# Reading a minibinder's interface with a YCII-related protein

The starting design is a 77-residue minibinder that lays its four β-strands against a YCII-related domain-containing protein from Actinomycetes.

Target sequence, possibly one domain of the protein: MYVIVFRYQAPLETVDSLKEAHYTHPEGVFAQGLAQVAGPLEPRRGGVVLAEGPREAVEAAVAADPFVTSGAATAEILCFRPTWRRGGADAGSS

Starting binder: MKIKLVEEYNDKDGNSMLILIHEKDGEIYLILLILLNGELKPFEFIFDTLDEAKEFVSQLDKDNFEKAYRFARANAR

A model of the two together, with the target as the first chain:
């Protein structure tokens, strides 16, 4: 499972002009079928996408995102395996 | 980047709450994802210390995700 955090680096006007491309880009997380659910941050400083798929496919799709290629947003990919509930992946000492 | 805490809560209606705390560049990030009635409601909070982030998490209602959402929304301003 992947949590993709986009953080806007441009005015919302610029971000809004790229929104259609963000959802429809043929190499992006949505068109590649990797995105499971998405929503805007509150307050609207970015957005989050939950994704499933091969790690390399997720990384490539994020790198191709029009927000990222234009510089309108940065993206961070948080990868974890939910094998436990309540702190299952917490590495405490690591 | 270091992951410090991951907790996931689910109910019988398909709602969920995912809590992820990680450290990046000396800052503590809380990523809070609340899925209510098929709608994802994500939040990001930044804290100076892990203890502050854990205190915030302790205040989230793990049995009532709408209440947890209202609490998070009030603190996102």
């Amino acid at each position: 499972m992947y949590v993709i955090v986009f953080r806007y680096q441009a005015p919302l006007e610029t971000v809004d002009s790229l929104k259609e491309a963000h959802y429809t880009h043929p190499e992006g997380v949505f068109a590649q079928g990797l995105a499971q659910v998405a929503g805007p941050l509150e307050p609207r400083r970015g957005g989050v996408v939950l994704a499933e798929g091969p790690r390399e496919a997720v990384e490539a799709a994020v790198a191709a995102d029009p927000f990222v290629t234009s510089g309108a947003a940065t993206a961070e990919i948080l990868c974890f395996r939910p094998t436990w509930r309540r702190g299952g992946a917490d590495a405490g000492s690591s | 980047m270091k992951i410090k805490l991951v907790e996931e809560y689910n109910d019988k209606d398909g709602n969920s709450m995912l809590i992820l705390i990680h450290e990046k560049d000396g800052e503590i990030y809380l990523i809070l994802l609340i899925l209510l009635n098929g709608e994802l409601k994500p939040f990001e909070f930044i804290f100076d210390t892990l203890d502050e982030a854990k205190e915030f998490v302790s205040q989230l209602d793990k049995d009532n995700f709408e209440k947890a959402y209202r609490f998070a929304r009030a603190n996102a301003r």

Nothing here is measured in a lab: the structures and the outcomes are all computed predictions.

Much of the interface is hydrophobic. Binder V6, L18, L20 and H22 cover the patch formed by target L78 and F80, while binder L33 rests on target V3, V48 and L50. Salt bridges join binder E8, K24, E44 and R73 to target R85, E76, R7 and E42, respectively.

Each round compares a variant with the parent, the best design so far. Substitutions carry forward only when the variant becomes the new parent.

## 1. E8Q

Binder E8, on the first strand, lies against target R85 and forms a salt bridge with it. In terms of predicted binding, E8Q is a step backward from the parent. The variant has no reliable pose. Glutamine keeps the shape but drops the charge, so the salt bridge probably matters in this parent.

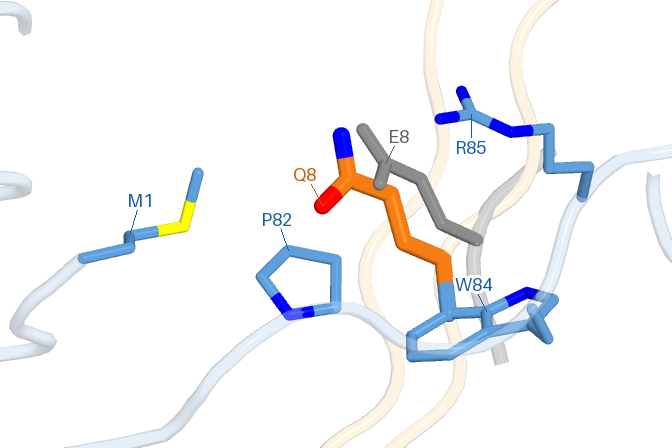
Binder E8Q is shown with the old side chain in gray, the new one in orange, and target M1, P82, W84 and R85 in blue. Only one of the repeated predictions is pictured each time, with dashes for its possible hydrogen bonds; the text goes by what most predictions agree on, which may be fewer bonds.

## 2. E7A and H22F

Binder E7 has no steady target contact, while H22, on the second strand, touches target L78. The thing to know about this pair is that it weakens the modelled interaction. The binder's placement becomes uncertain, and neither substitution can be blamed alone.

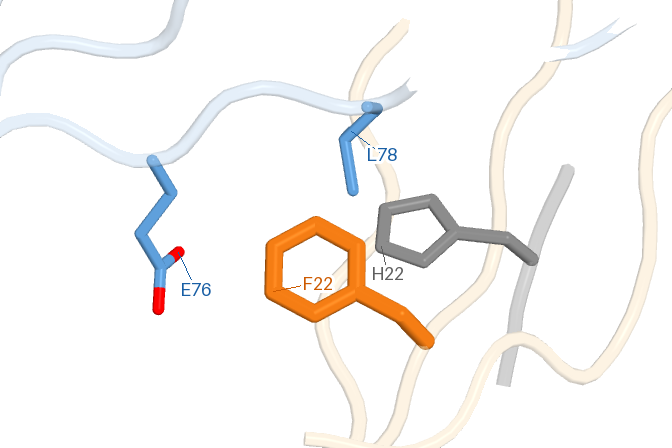
Binder H22F is shown with target E76 and L78.

## 3. E8W

Tryptophan replaces binder E8, the partner of target R85. Relative to the parent, E8W is predicted to disfavor complex formation. No dependable pose emerges. An aromatic ring can stack on arginine, but here that apparently cannot replace the charge pair.

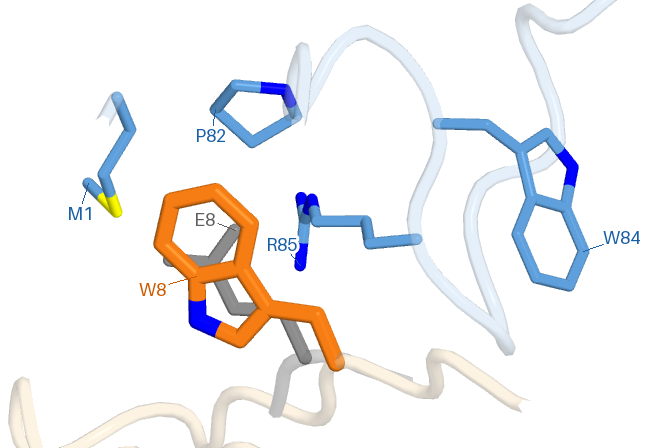
Binder E8W is shown with target M1, P82, W84 and R85.

## 4. L5Y

Binder L5 sits on the first strand without a lasting target contact. For computed binding, L5Y is neither a gain nor a loss. Tyrosine finds no steady partner either, which likely explains the tolerance.

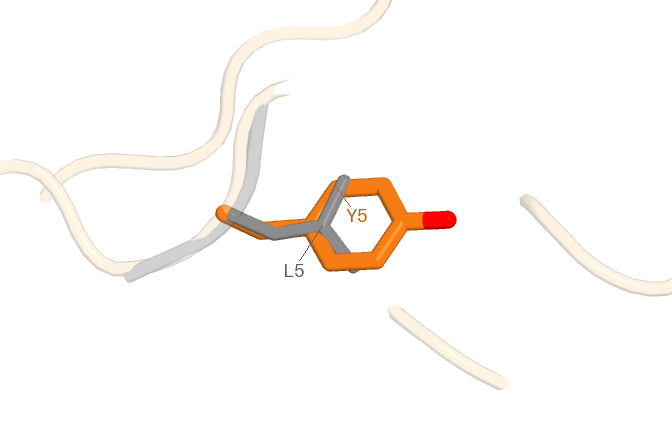
Binder L5Y is shown with the old binder laid onto the new pose and no target residue near enough to draw.

## 5. E8Y and A76L

Binder E8 pairs with target R85, and binder A76, on the second helix, grazes target E42 and P43. Together, E8Y and A76L weaken the predicted interaction. The pose is unresolved. Losing the salt bridge would fit the earlier rounds, although A76L may contribute.

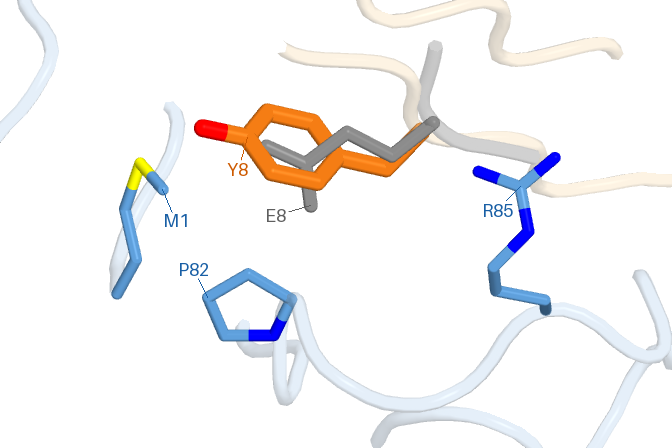
Binder E8Y is shown with target M1, P82 and R85.

## 6. L20R and H22M

On the binder's second strand, L20 rests on target L78 and F80, and H22 also meets that L78. Relative to the parent, L20R with H22M is predicted to strongly disfavor complex formation. No trustworthy contacts can be read. Putting a charge into a hydrophobic patch is a plausible cause, but the arginine is not tested alone.

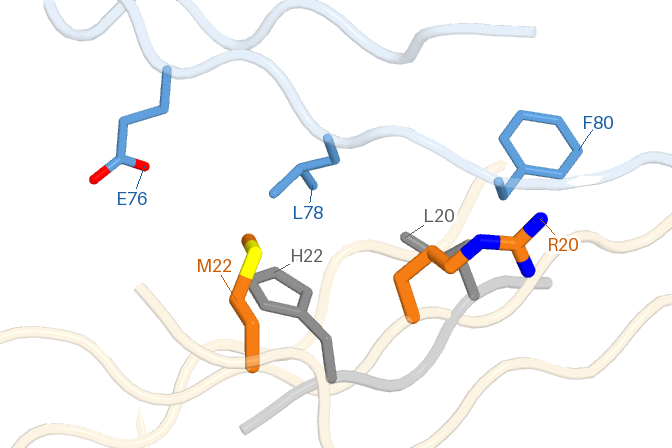
Binder L20R and H22M are shown with target E76, L78 and F80.

## 7. P42Y

Binder P42, on the fourth strand, nestles against target G39, P40, L41 and V48. In terms of predicted binding, P42Y is a large step backward. The binder has no convincing placement, perhaps because tyrosine is too bulky for a site so close to the target's backbone.

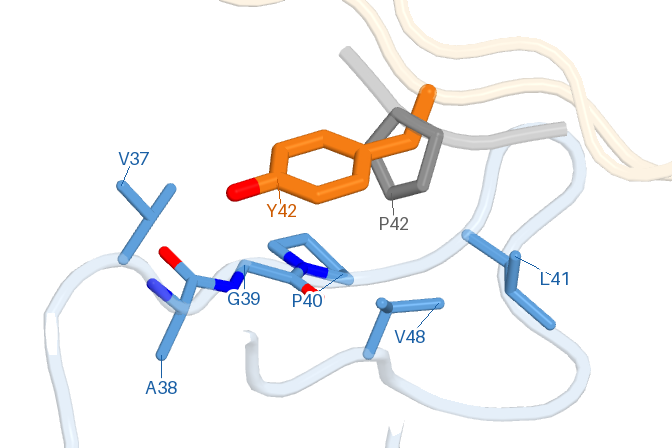
Binder P42Y is shown with target V37, A38, G39, P40, L41 and V48.

## 8. R73N

Binder R73 reaches from the second helix to form a salt bridge with target E42. The thing to know about R73N is that it weakens the computed interaction. The new geometry is uncertain, but asparagine, shorter and neutral, presumably cannot stand in for that pairing.

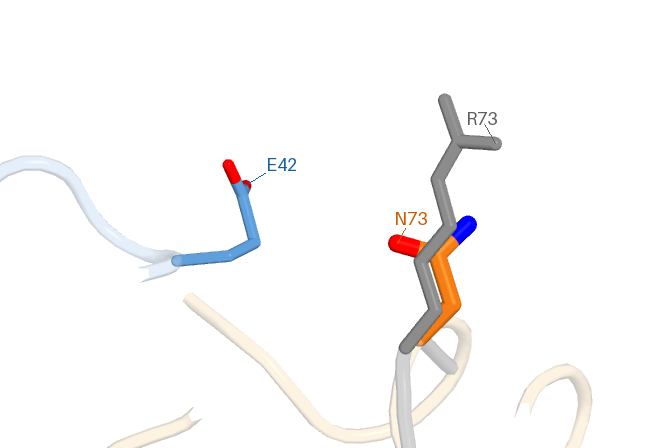
Binder R73N is shown with target E42.

## 9. F43Y

Binder F43, on the fourth strand, leans on target E42. Relative to the parent, F43Y seems to disfavor complex formation in the prediction. The added hydroxyl may be hard to accommodate, but without a reliable pose the cause stays open.

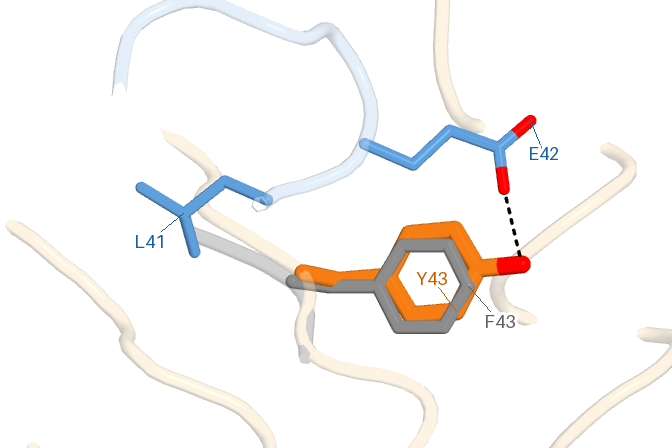
Binder F43Y is shown with target L41 and E42.

## 10. E8L

Leucine takes the place of binder E8 beside target R85. For expected binding, E8L is a step backward. Its contacts cannot be assigned, but the result again suggests that this parent relies on the negative charge.

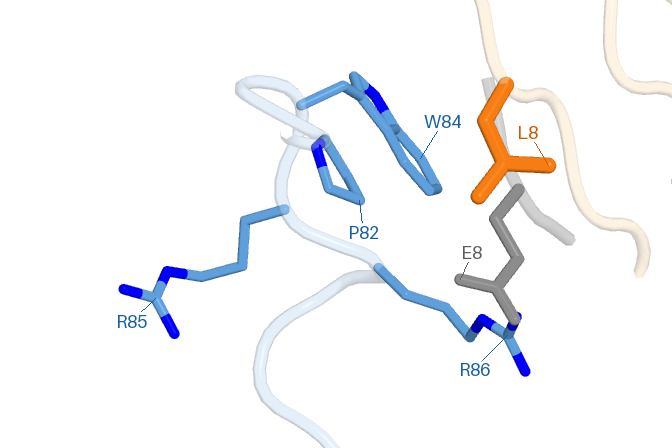
Binder E8L is shown with target P82, W84, R85 and R86.

## 11. E44R

Binder E44, on the fourth strand, makes a salt bridge with target R7. E44R greatly weakens the predicted interaction. No settled pose results. The reversal probably turns attraction into repulsion between arginines.

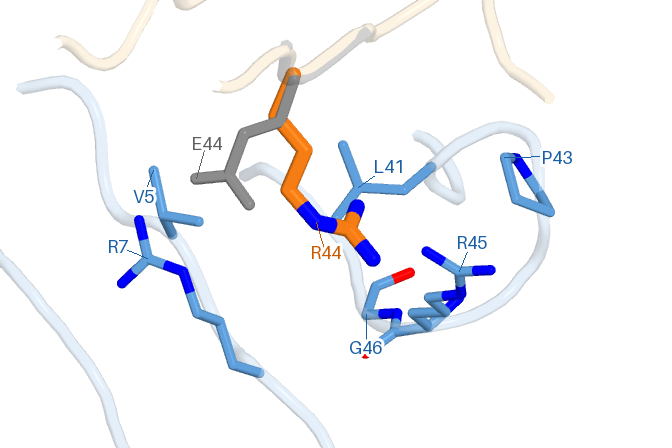
Binder E44R is laid onto the parent's pose, with target V5, R7, L41, P43, R45 and G46.

## 12. D13G and K54Y

Neither binder D13, in a loop, nor K54, on the first helix, holds a steady target contact. Relative to the parent, D13G with K54Y seems to leave modelled complex formation unaffected. The new residues also stay out of the interface, which is the likely reason.

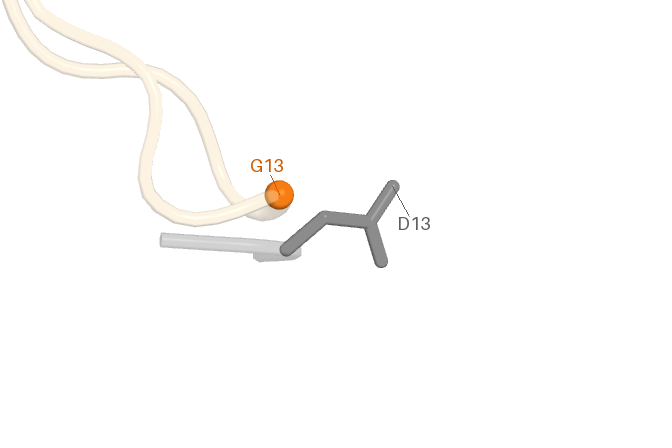
Binder D13G is shown with no target residue near enough to draw.

## 13. P42A

Alanine replaces binder P42, which touches target G39, P40, L41 and V48. In terms of predicted binding, P42A is a large improvement, and this variant becomes the parent.

Binder A42 still touches target L41 and V48, and it forms a backbone hydrogen bond with target E42. Binder Y69 now contacts that glutamate too. Proline lacks the amide hydrogen that strands donate when they pair, so alanine probably restores that ability. Tyrosine has this hydrogen as well, so round 7 suggests that the side chain must also be small.

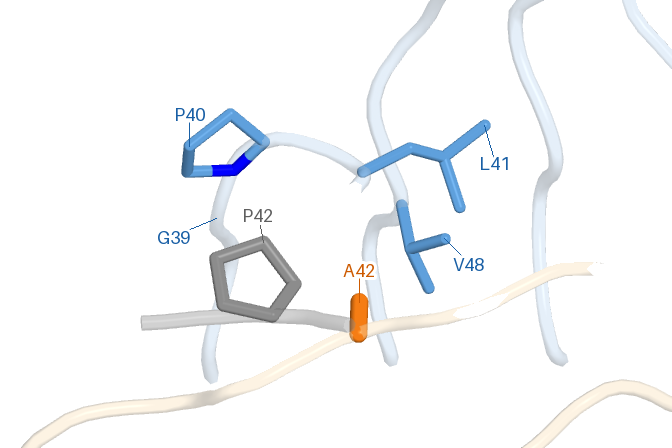
Binder P42A is shown with target G39, P40, L41 and V48.

## 14. N10R

In this parent, binder N10 on the first strand only brushes target W84. The thing to know about N10R is that it leaves the predicted interaction about the same, so the parent stays. The arginine sits near the like charge of target R85 and apparently gains nothing useful.

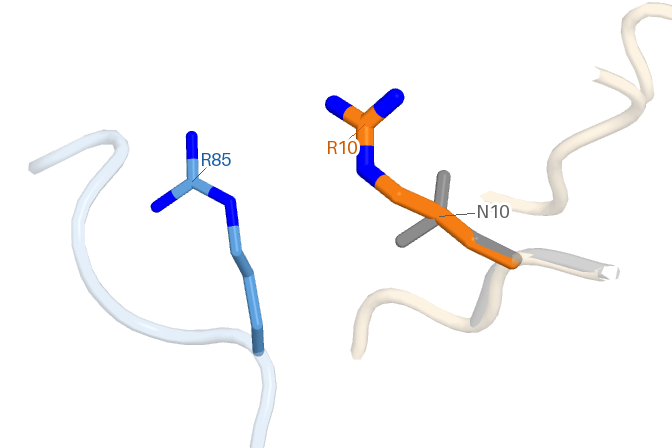
Binder N10R is shown with target R85, the old binder laid onto the new pose.

## 15. M1S and E8Q

Binder M1 lies against target E76 and L78. Binder E8 now only skims target F80 and P82 through R85, without its original salt bridge. Relative to the parent, M1S with E8Q is predicted to strongly favor complex formation, and both carry forward.

Binder S1 hydrogen-bonds to target E76. Binder Q8 settles against target P82, T83 and W84, hydrogen-bonds to the T83 backbone, and pairs its own backbone with that of R85. The contrast with round 1 suggests that context matters: with the salt bridge already gone, glutamine may have little to lose and can serve as a hydrogen-bond donor. Neither substitution is isolated in this parent, so the credit belongs to the pair.

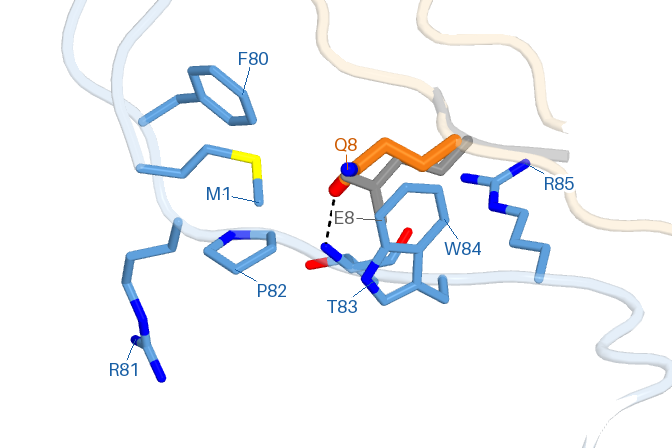
Binder E8Q is shown with target M1 and F80 through R85.

## 16. N10R

Binder N10 now rests on target W84 and shares a backbone hydrogen bond with target R85. For computed binding, N10R is an improvement, and it joins the parent.

Binder R10 keeps those contacts and adds a backbone bond to target G87. Elsewhere, binder K62 makes a backbone bond to target G88, binder F65 meets target G87, and binder L18 reaches target V3. Unlike in round 14, this position is already paired with the target's loop, which may let arginine extend the pairing. The new contacts do not point to charge attraction.

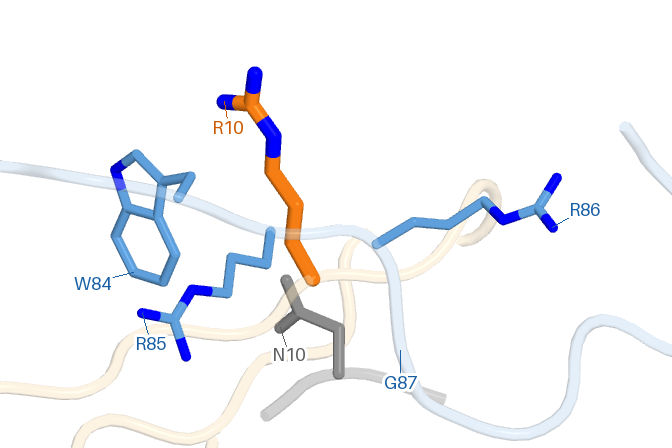
Binder N10R is shown with target W84, R85, R86 and G87.

## 17. H22L

Binder H22 sits against target L78. The thing to know about H22L is that it weakens the modelled interaction, so the parent keeps histidine.

Leucine still touches target L78, but other contacts shift. Binder L20 and L33 gain target V3 while binder L18 loses it, binder L20 leaves target L78, and binder F65 leaves target G88. This repacking may be the cost, though the contacts give no clear explanation.

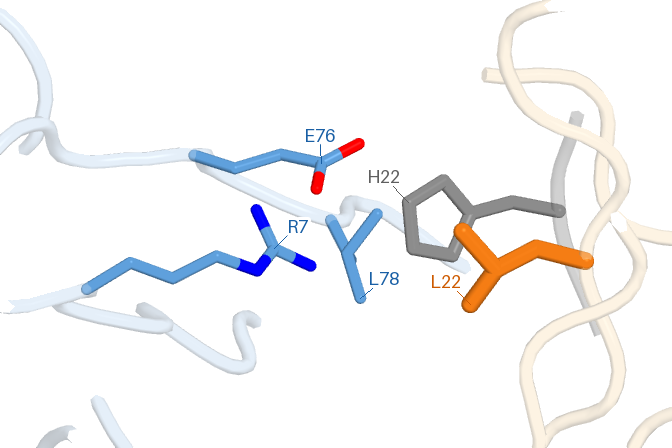
Binder H22L is shown with target R7, E76 and L78.

## The resulting design

The best design overall comes from round 16. It carries M1S, E8Q, N10R and P42A, and its predicted binding is far better than the start's, with a confidently modelled interface.

Final binder: SKIKLVEQYRDKDGNSMLILIHEKDGEIYLILLILLNGELKAFEFIFDTLDEAKEFVSQLDKDNFEKAYRFARANAR

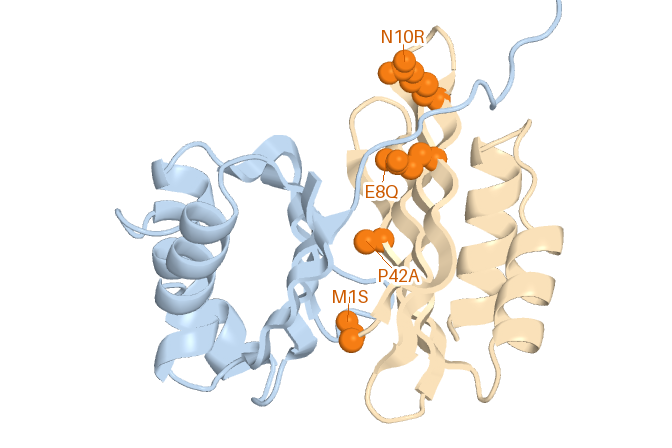
The final complex shows the target in pale blue and the binder in pale orange, with side chains that differ from the start as orange spheres.

## What this target wants from a binder

The predictions favor backbone pairing in two regions. Beside target L41 and E42, binder position 42 does best with a small residue that has an amide hydrogen, here alanine, rather than proline or bulky tyrosine. Along the target's P82 to G88 loop, they favor binder Q8 and R10, with S1 bonding to target E76 elsewhere. These preferences depend on context: Q8 gains only alongside A42 and S1, and R10 only after those are in place. While binder E8 still pairs with target R85, every replacement tried fares worse.

The modelled interface also rests on hydrophobic binder residues V6, L18, L20, I31 and L33, which cover target V3, V5, V48, L50, L78 and F80. A charge there is probably best avoided, yet more hydrophobicity is not automatically better, since binder H22 outperforms leucine.

Finally, results in the starting design favor an acidic binder residue at 44 facing target R7, and both a basic one at 73 and phenylalanine at 43 facing target E42. Reversing the charge at 44 is predicted to be especially costly, while the substitutions tried outside the interface at binder positions 5, 13 and 54 make little difference.